Scientist: The target is the DRBM domain of rat TARBP2, a RISC-loading complex subunit: TPISLLQEYGTRIGKTPVYDLLKAEGQAHQPNFTFRVTVGDTSCTGQGPSKKAAKHKAAEVALKHLKG

The starting design is a 93-residue minibinder: SSKELEAAYDARLDKLSKKIDTAEFVFESFPKQISEKDLKKRIKGVKSHLKILKRLLKKVAKFPGLFAEFIEAIADGEKTLKIGEALLKKKQQ

A model of the two together, with the target as the first chain:
């Protein structure tokens, strides 16, 4: 998974990924969560209908930035 | 297979986590708008989802990454439950 791959990458470079919930918004019963993941100097965000989905998206974006 | 079993548990976690996350969002974003009746219903739901997560925790121990995700989900669910119960106490005063 993107979270697992990013963790492996972070371990390799000595910088553990850190996830932060930036906001939760939306209509009643339809949340949209925004997470930020930070690995060293790189920060990326992702959104989703659950915290897990938002984290996965943030990690996916981060992997693309870090891998080129 | 082991791969299919892990995927099935992961899908179950996704579904339960989404329900708990939605309850948390309602509790925190709409505390004055939620009725006492709906609040009680959501608290009961969170309790039910937590019970399932805890039961499944033993079964996913052989999948270390997924096990860690279950632990996190259970901790998040316990916080959600406390938020909901505190809000219920306030509405009953």
């Amino acid at each position: 998974t993107p979270i697992s791959l990013l963790q492996e990458y972070g371990t390799r470079i000595g910088k553990t990924p850190v996830y932060d919930l930036l906001k939760a918004e939306g209509q009643a019963h339809q949340p949209n969560f925004t997470f930020r993941v930070t690995v060293g100097d790189t920060s990326c965000t992702g959104q989703g209908p659950s915290k897990k989905a938002a984290k996965h998206k943030a990690a996916e974006v981060a992997l693309k930035h870090l891998k080129g | 297979s082991s791969k299919e079993l892990e995927a099935a548990y992961d899908a179950r976690l996704d579904k339960l986590s989404k329900k708990i996350d939605t309850a948390e969002f309602v509790f925190e974003s709409f505390p004055k708008q939620i009725s006492e009746k709906d609040l009680k219903k959501r608290i009961k739901g969170v309790k039910s989802h937590l019970k399932i997560l805890k039961r499944l925790l033993k079964k996913v121990a052989k999948f270390p990454g997924l096990f860690a995700e279950f632990i996190e989900a259970i901790a998040d669910g316990e916080k959600t439950l406390k938020i909901g119960e505190a809000l219920l106490k306030k509405k009953q005063q």

What does the site look like?

Colleague: The structures and binding outcomes here are all computed, not measured. The target presents three helical lysines, K51, K52 and K55, which form salt bridges with acidic residues on binder helices 1 and 3. Nearby are the target's strand residue F33 and its loop from G26 to P31, met mainly by binder helix 1 and the loop after it.

Scientist: Each step edits the working design, the best so far. Would T22->V/I52->T/G65->F/K89->A strengthen the binder's predicted grip?

Colleague: Yes, it strengthens predicted binding, and all four edits carry forward. On helix 3, F65 lies against target I3, S4 and Q7, where glycine made no lasting contact. On helix 1, V22 keeps target P31 but loses H29, while binder positions 52 and 89 stay off the interface. The added aromatic surface is a plausible cause, though it isn't isolated.

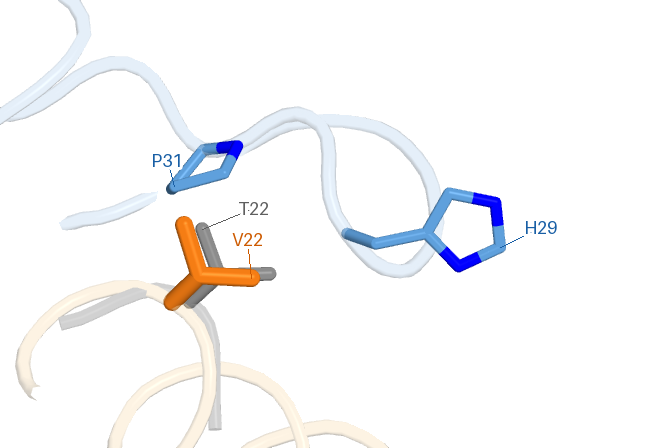
T22->V beside target H29 and P31, with the old side chain gray, the new one orange and target residues blue. Each close-up shows one of several predicted models, with close polar atoms joined by dashes; the description keeps to bonds found in a majority of the models.

Scientist: Should I expect E24->P/F30->I to leave binding intact, or change it?

Colleague: Expect a large change for the worse, with no reliable bound arrangement. Binder E24 paired with target K51, and the loop residue F30 rested on target Q27 and A28. Proline removes the charge and may disrupt helix 1, but either edit could contribute.

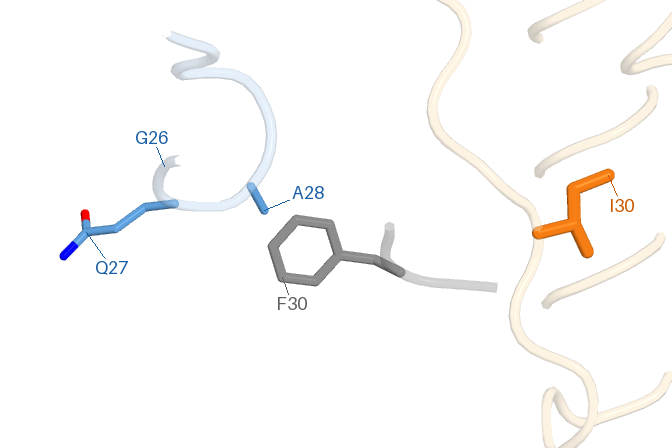
F30->I overlaid on the earlier design's pose, beside target G26, Q27 and A28.

Scientist: Does K18->M/F65->R compromise predicted binding relative to the working design?

Colleague: Yes, the prediction is worse. On helix 1, M18 keeps target S50 but loses P49. Binder R65 only grazes target S4, giving up the ring's broader packing, which may explain part of the loss.

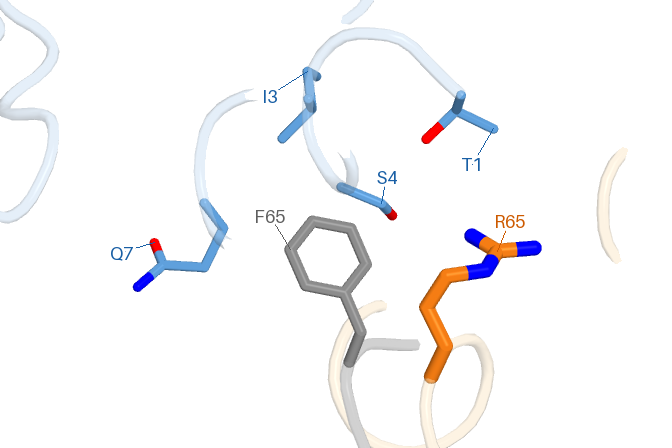
F65->R with target T1, I3, S4 and Q7.

Scientist: Is modelled binding worse or better with F30->I alone?

Colleague: Worse, in the model. Phenylalanine covered target Q27 and A28, whereas isoleucine just brushes A28. Both are hydrophobic, so the ring's reach and shape seem to matter.

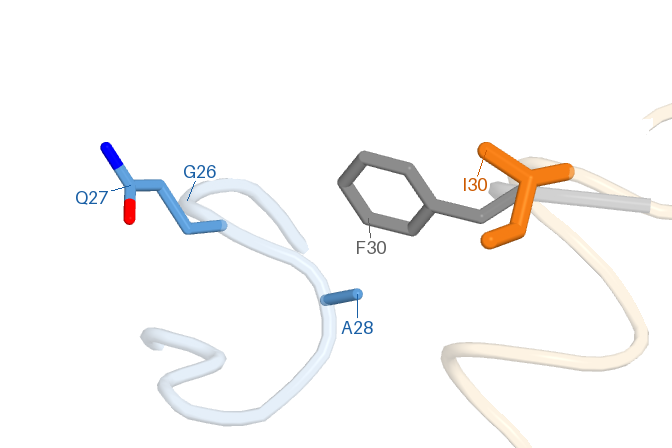
F30->I beside target G26, Q27 and A28.

Scientist: Is D10->E/F30->L predicted to make the binder stickier?

Colleague: No, it's predicted to be less sticky. On helix 1, E10 preserves the salt bridge to target K52. Binder L30 holds target A28 but loses Q27, and although binder F25 picks up that contact, it apparently doesn't compensate.

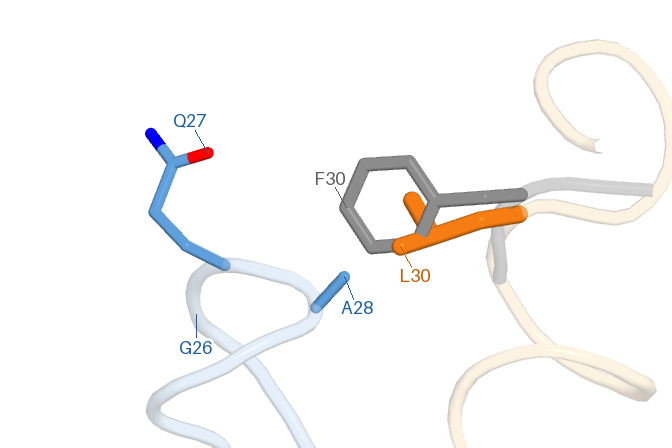
F30->L beside target G26, Q27 and A28.

Scientist: Would E24->Y/F30->W/R42->G/E69->D strengthen the modelled grip?

Colleague: No, the modelled grip weakens greatly. Binder Y24 trades a salt bridge for packing against target L21, F33 and K51, while binder D76 pairs with that lysine instead. On helix 3, the shorter D69 loses target K52, and F65 loses target I3. Binder W30 retains only target A28, and position 42 has no stable contact before or after. No single loss can take the blame.

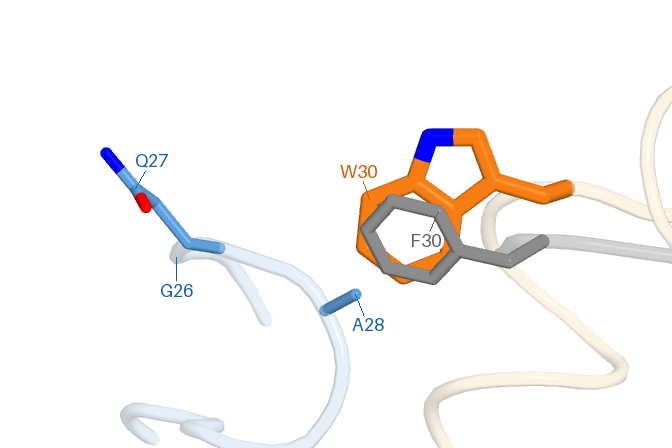
F30->W beside target G26, Q27 and A28.

Scientist: Should I expect D14->A to leave binding intact, or change it?

Colleague: Expect a change for the better, so it joins the working design. This helix 1 position gives up its salt bridge to target K52 but still packs against it, and binder R42 regains a hydrogen bond to target H29. With binder D10 and E69 already pairing with that lysine, another acid may cost more to strip of water than it returns.

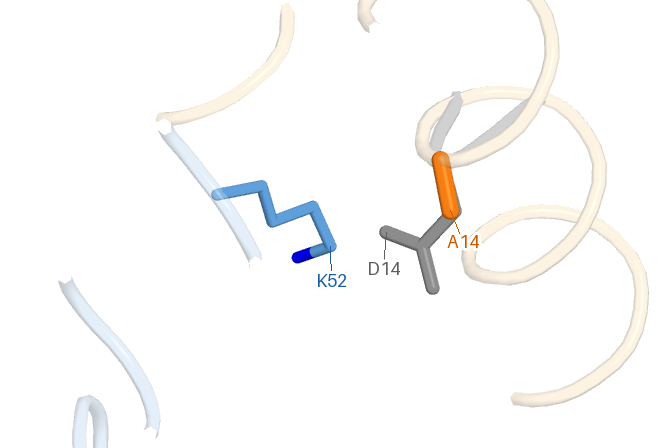
D14->A beside target K52.

Scientist: Does K18->L/R42->L compromise predicted binding?

Colleague: No, the prediction roughly matches the working design, which stays as it is. Binder L18 touches target P49 as well as S50, while L42, on helix 2, replaces the hydrogen bond to target H29 with packing. Either both positions are tolerant or the effects cancel.

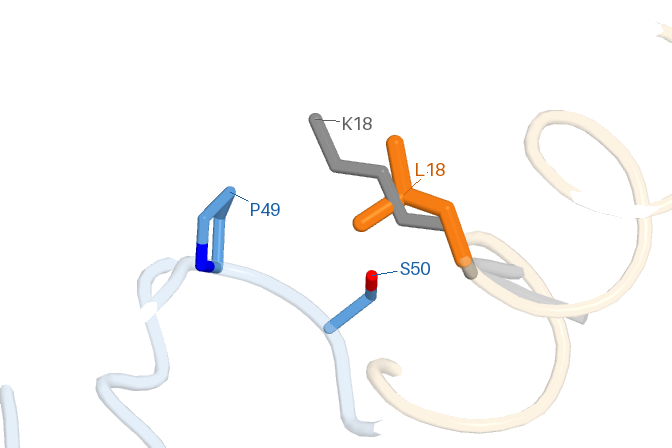
K18->L beside target P49 and S50.

Scientist: Is computed binding worse or better with D21->L/V26->Y?

Colleague: Far worse, with no dependable computed pose. Both sit on helix 1. Binder D21 nestled against target F33 and K51 and hydrogen-bonded to that lysine's backbone, while V26 leaned on target H29. Leucine cannot make that bond, and tyrosine may crowd the target loop.

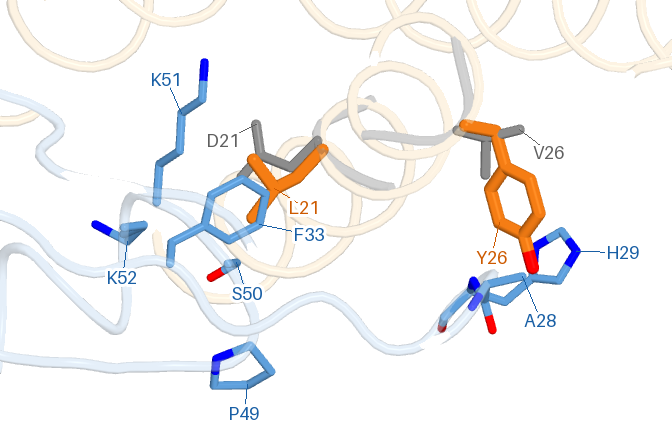
D21->L/V26->Y overlaid on the earlier design's pose, near target H29, F33 and K51.

Scientist: Does F30->Y/R42->Q make the binder stickier in the prediction?

Colleague: Yes, it's predicted to be stickier, and both edits carry forward. Binder Y30 keeps the ring against target Q27 and A28 and adds a hydrogen bond to the backbone of G26. Binder Q42 only skims target H29, losing arginine's hydrogen bond. Tyrosine's hydroxyl is an attractive explanation, but the two edits aren't separated.

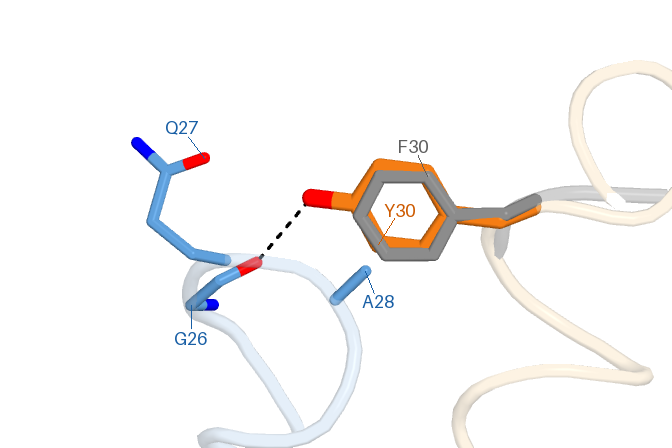
F30->Y beside target G26, Q27 and A28.

Scientist: Would S17->N/D21->E/F25->I/E69->F strengthen the predicted grip?

Colleague: No, the predicted grip is much weaker, and the binder's placement becomes uncertain. Binder S17 hardly met target K52, but E69 formed a salt bridge with it, and F25, on helix 1, spread across target A24, E25, G26 and P31. Removing that charge and ring could hurt, as could lengthening binder D21's reach toward the target backbone.

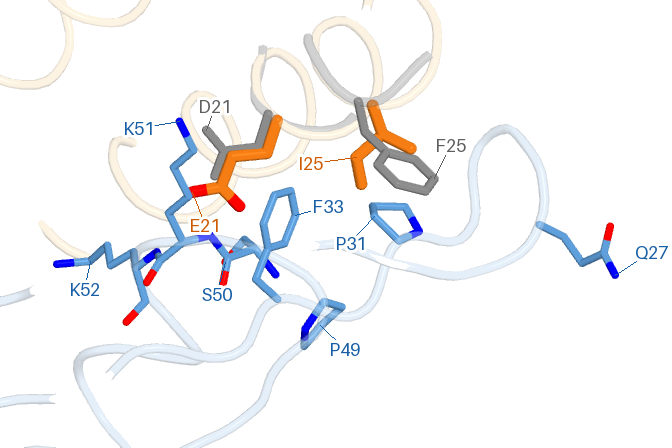
F25->I/D21->E overlaid on the earlier design's pose, near target P31, F33 and K51.

Scientist: Should I expect D10->S/D21->Q/E69->K/E72->G to leave binding intact, or change it?

Colleague: Expect it to get far worse, with no trustworthy pose. The binder loses the acids that met target K52, K55 and the backbone of K51. Its new K69 also puts positive charge where it would probably be repelled by those lysines.

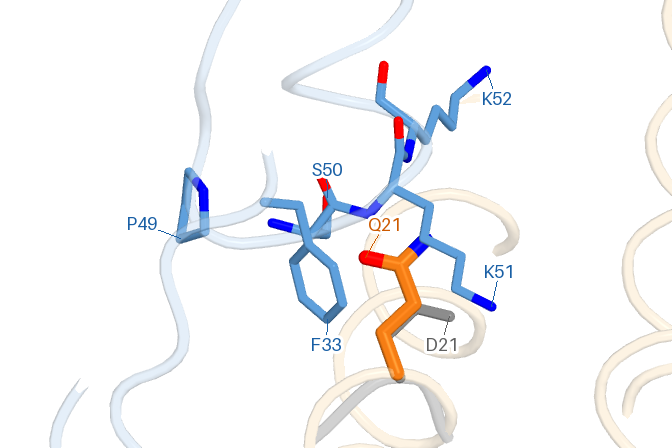
D21->Q overlaid on the earlier design's pose, near target F33, K51 and K52.

Scientist: Does V26->A compromise modelled binding?

Colleague: No, modelled binding is about the same, and the working design keeps V26. Alanine has only a glancing contact with target H29, while binder L13 gains packing against target K52. Valine's contact therefore seems dispensable, or easily offset.

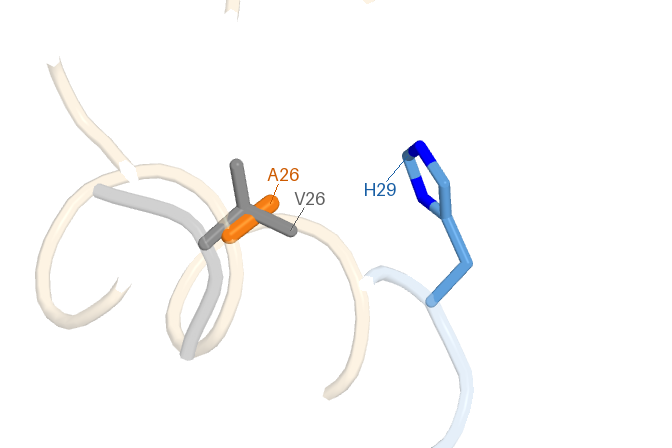
V26->A beside target H29.

Scientist: Is predicted binding worse or better with A14->D/V22->T/F25->Y/F65->L?

Colleague: It's predicted to be far worse. Binder D14 restores the salt bridge to target K52, undoing a favorable edit, and T22 meets target H29 and P31 as valine did. Binder Y25 keeps the ring's contacts and adds a hydrogen bond to the target's G26 backbone. Binder L65 loses target I3 and scarcely reaches S4. I suspect positions 14 and 65, though the added hydroxyl isn't cleared.

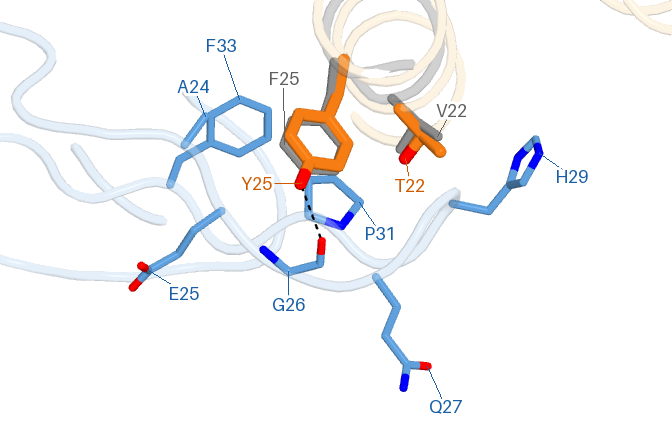
F25->Y/V22->T near target A24, E25, G26, H29 and P31.

Scientist: Is D21->Y expected to make the binder stickier?

Colleague: No, it's expected to be far less sticky, with no convincing bound arrangement. This isolates binder position 21. A bulky ring probably cannot fit against target F33 and K51 while reproducing aspartate's backbone hydrogen bond. A need for a short acid would also fit the variants carrying leucine, glutamate and glutamine.

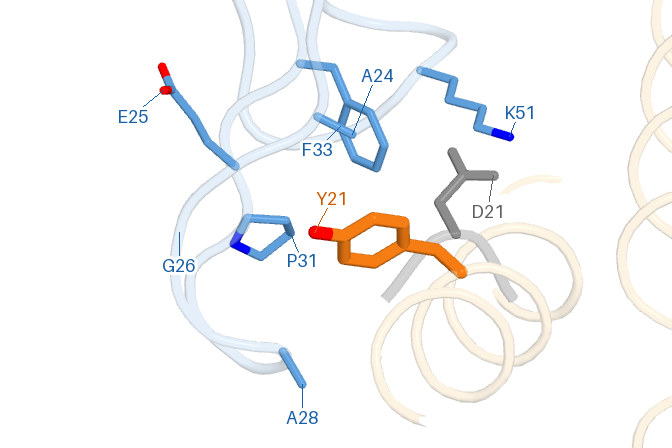
D21->Y near target P31, F33 and K51.

Scientist: Would F25->K/F65->R strengthen the computed grip?

Colleague: No, the computed grip weakens sharply, leaving the pose unresolved. Binder F25 covered target A24, E25, G26 and P31, and F65 covered target I3 and S4. Flexible, positive side chains probably replace those rings poorly, especially near a lysine-rich site.

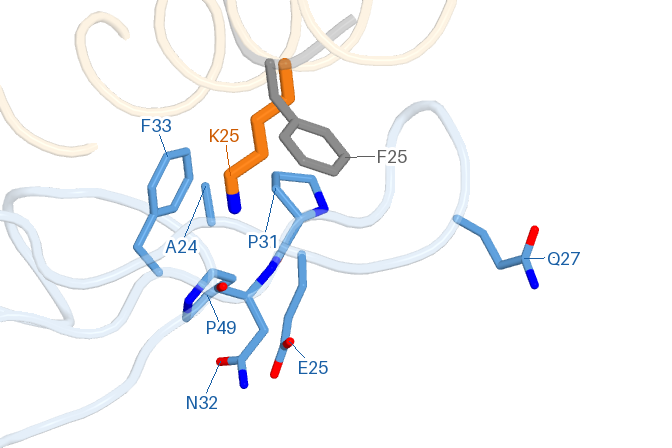
F25->K overlaid on the earlier design's pose, near target A24, E25 and P31.

Scientist: Should I expect L13->Q/E72->W to leave binding intact, or change it?

Colleague: Expect a large change for the worse. On helix 1, Q13 hydrogen-bonds to target K52, which leucine only grazed. On helix 3, W72 abandons the salt bridge to target K55 and lies against K51, which also gains binder D76 as a partner. Losing the K55 pairing may outweigh these gains, but the contacts don't settle it.

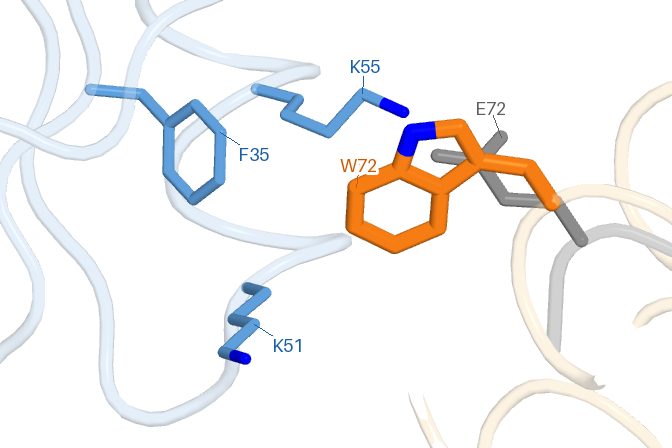
E72->W with target F35, K51 and K55.

Scientist: Does D10->L/Y30->Q/Q42->E/F65->I compromise predicted binding?

Colleague: Yes, predicted binding suffers badly. Binder L10 loses the salt bridge to target K52, and A14 loses its packing there too. Binder Q30 lets go of the target loop, and I65 of target I3 and S4. A new hydrogen bond from binder E42 to target H29 apparently cannot offset losses across three patches.

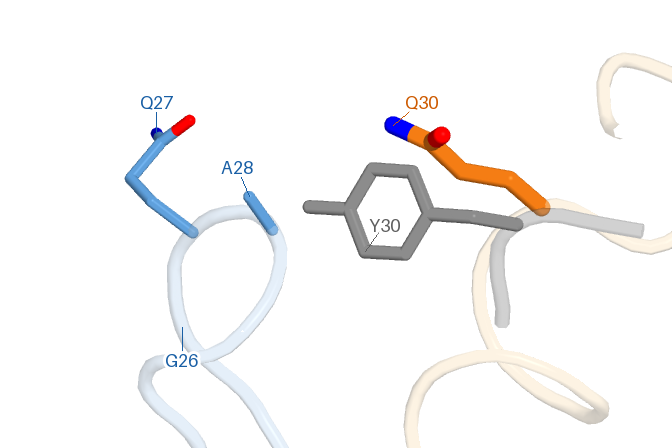
Y30->Q beside target G26, Q27 and A28.

Scientist: Which design comes out best overall?

Colleague: The one carrying D14->A/T22->V/F30->Y/R42->Q/I52->T/G65->F/K89->A. It is predicted to bind far better than the start, with a confidently modelled interface: SSKELEAAYDARLAKLSKKIDVAEFVFESYPKQISEKDLKKQIKGVKSHLKTLKRLLKKVAKFPFLFAEFIEAIADGEKTLKIGEALLAKKQQ

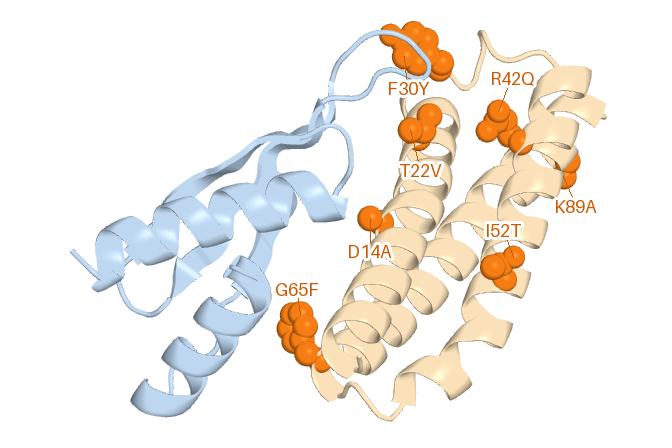
The final complex, with the target pale blue, the binder pale orange and side chains that differ from the start as orange spheres.

Scientist: What does this target want from a binder?

Colleague: The predictions favor aspartate at binder position 21, meeting the backbone of target K51. Around it they favor acids at 10, 24, 69 and 72, facing target K51, K52 and K55, although that evidence comes from combined edits. More acid isn't always better, since alanine beats aspartate at 14.

They also favor three binder rings: phenylalanine at 25 against target A24 to G26 and P31, tyrosine at 30 along target G26 to A28, and phenylalanine at 65 on target I3 and S4. Only position 30 has a single edit supporting its ring. Binder positions 26 and 42 appear more forgiving.

On these predictions, avoid replacing the binder's D21, swapping its rings for aliphatic or charged side chains, putting proline in helix 1, or facing the target's lysines with new positive charge.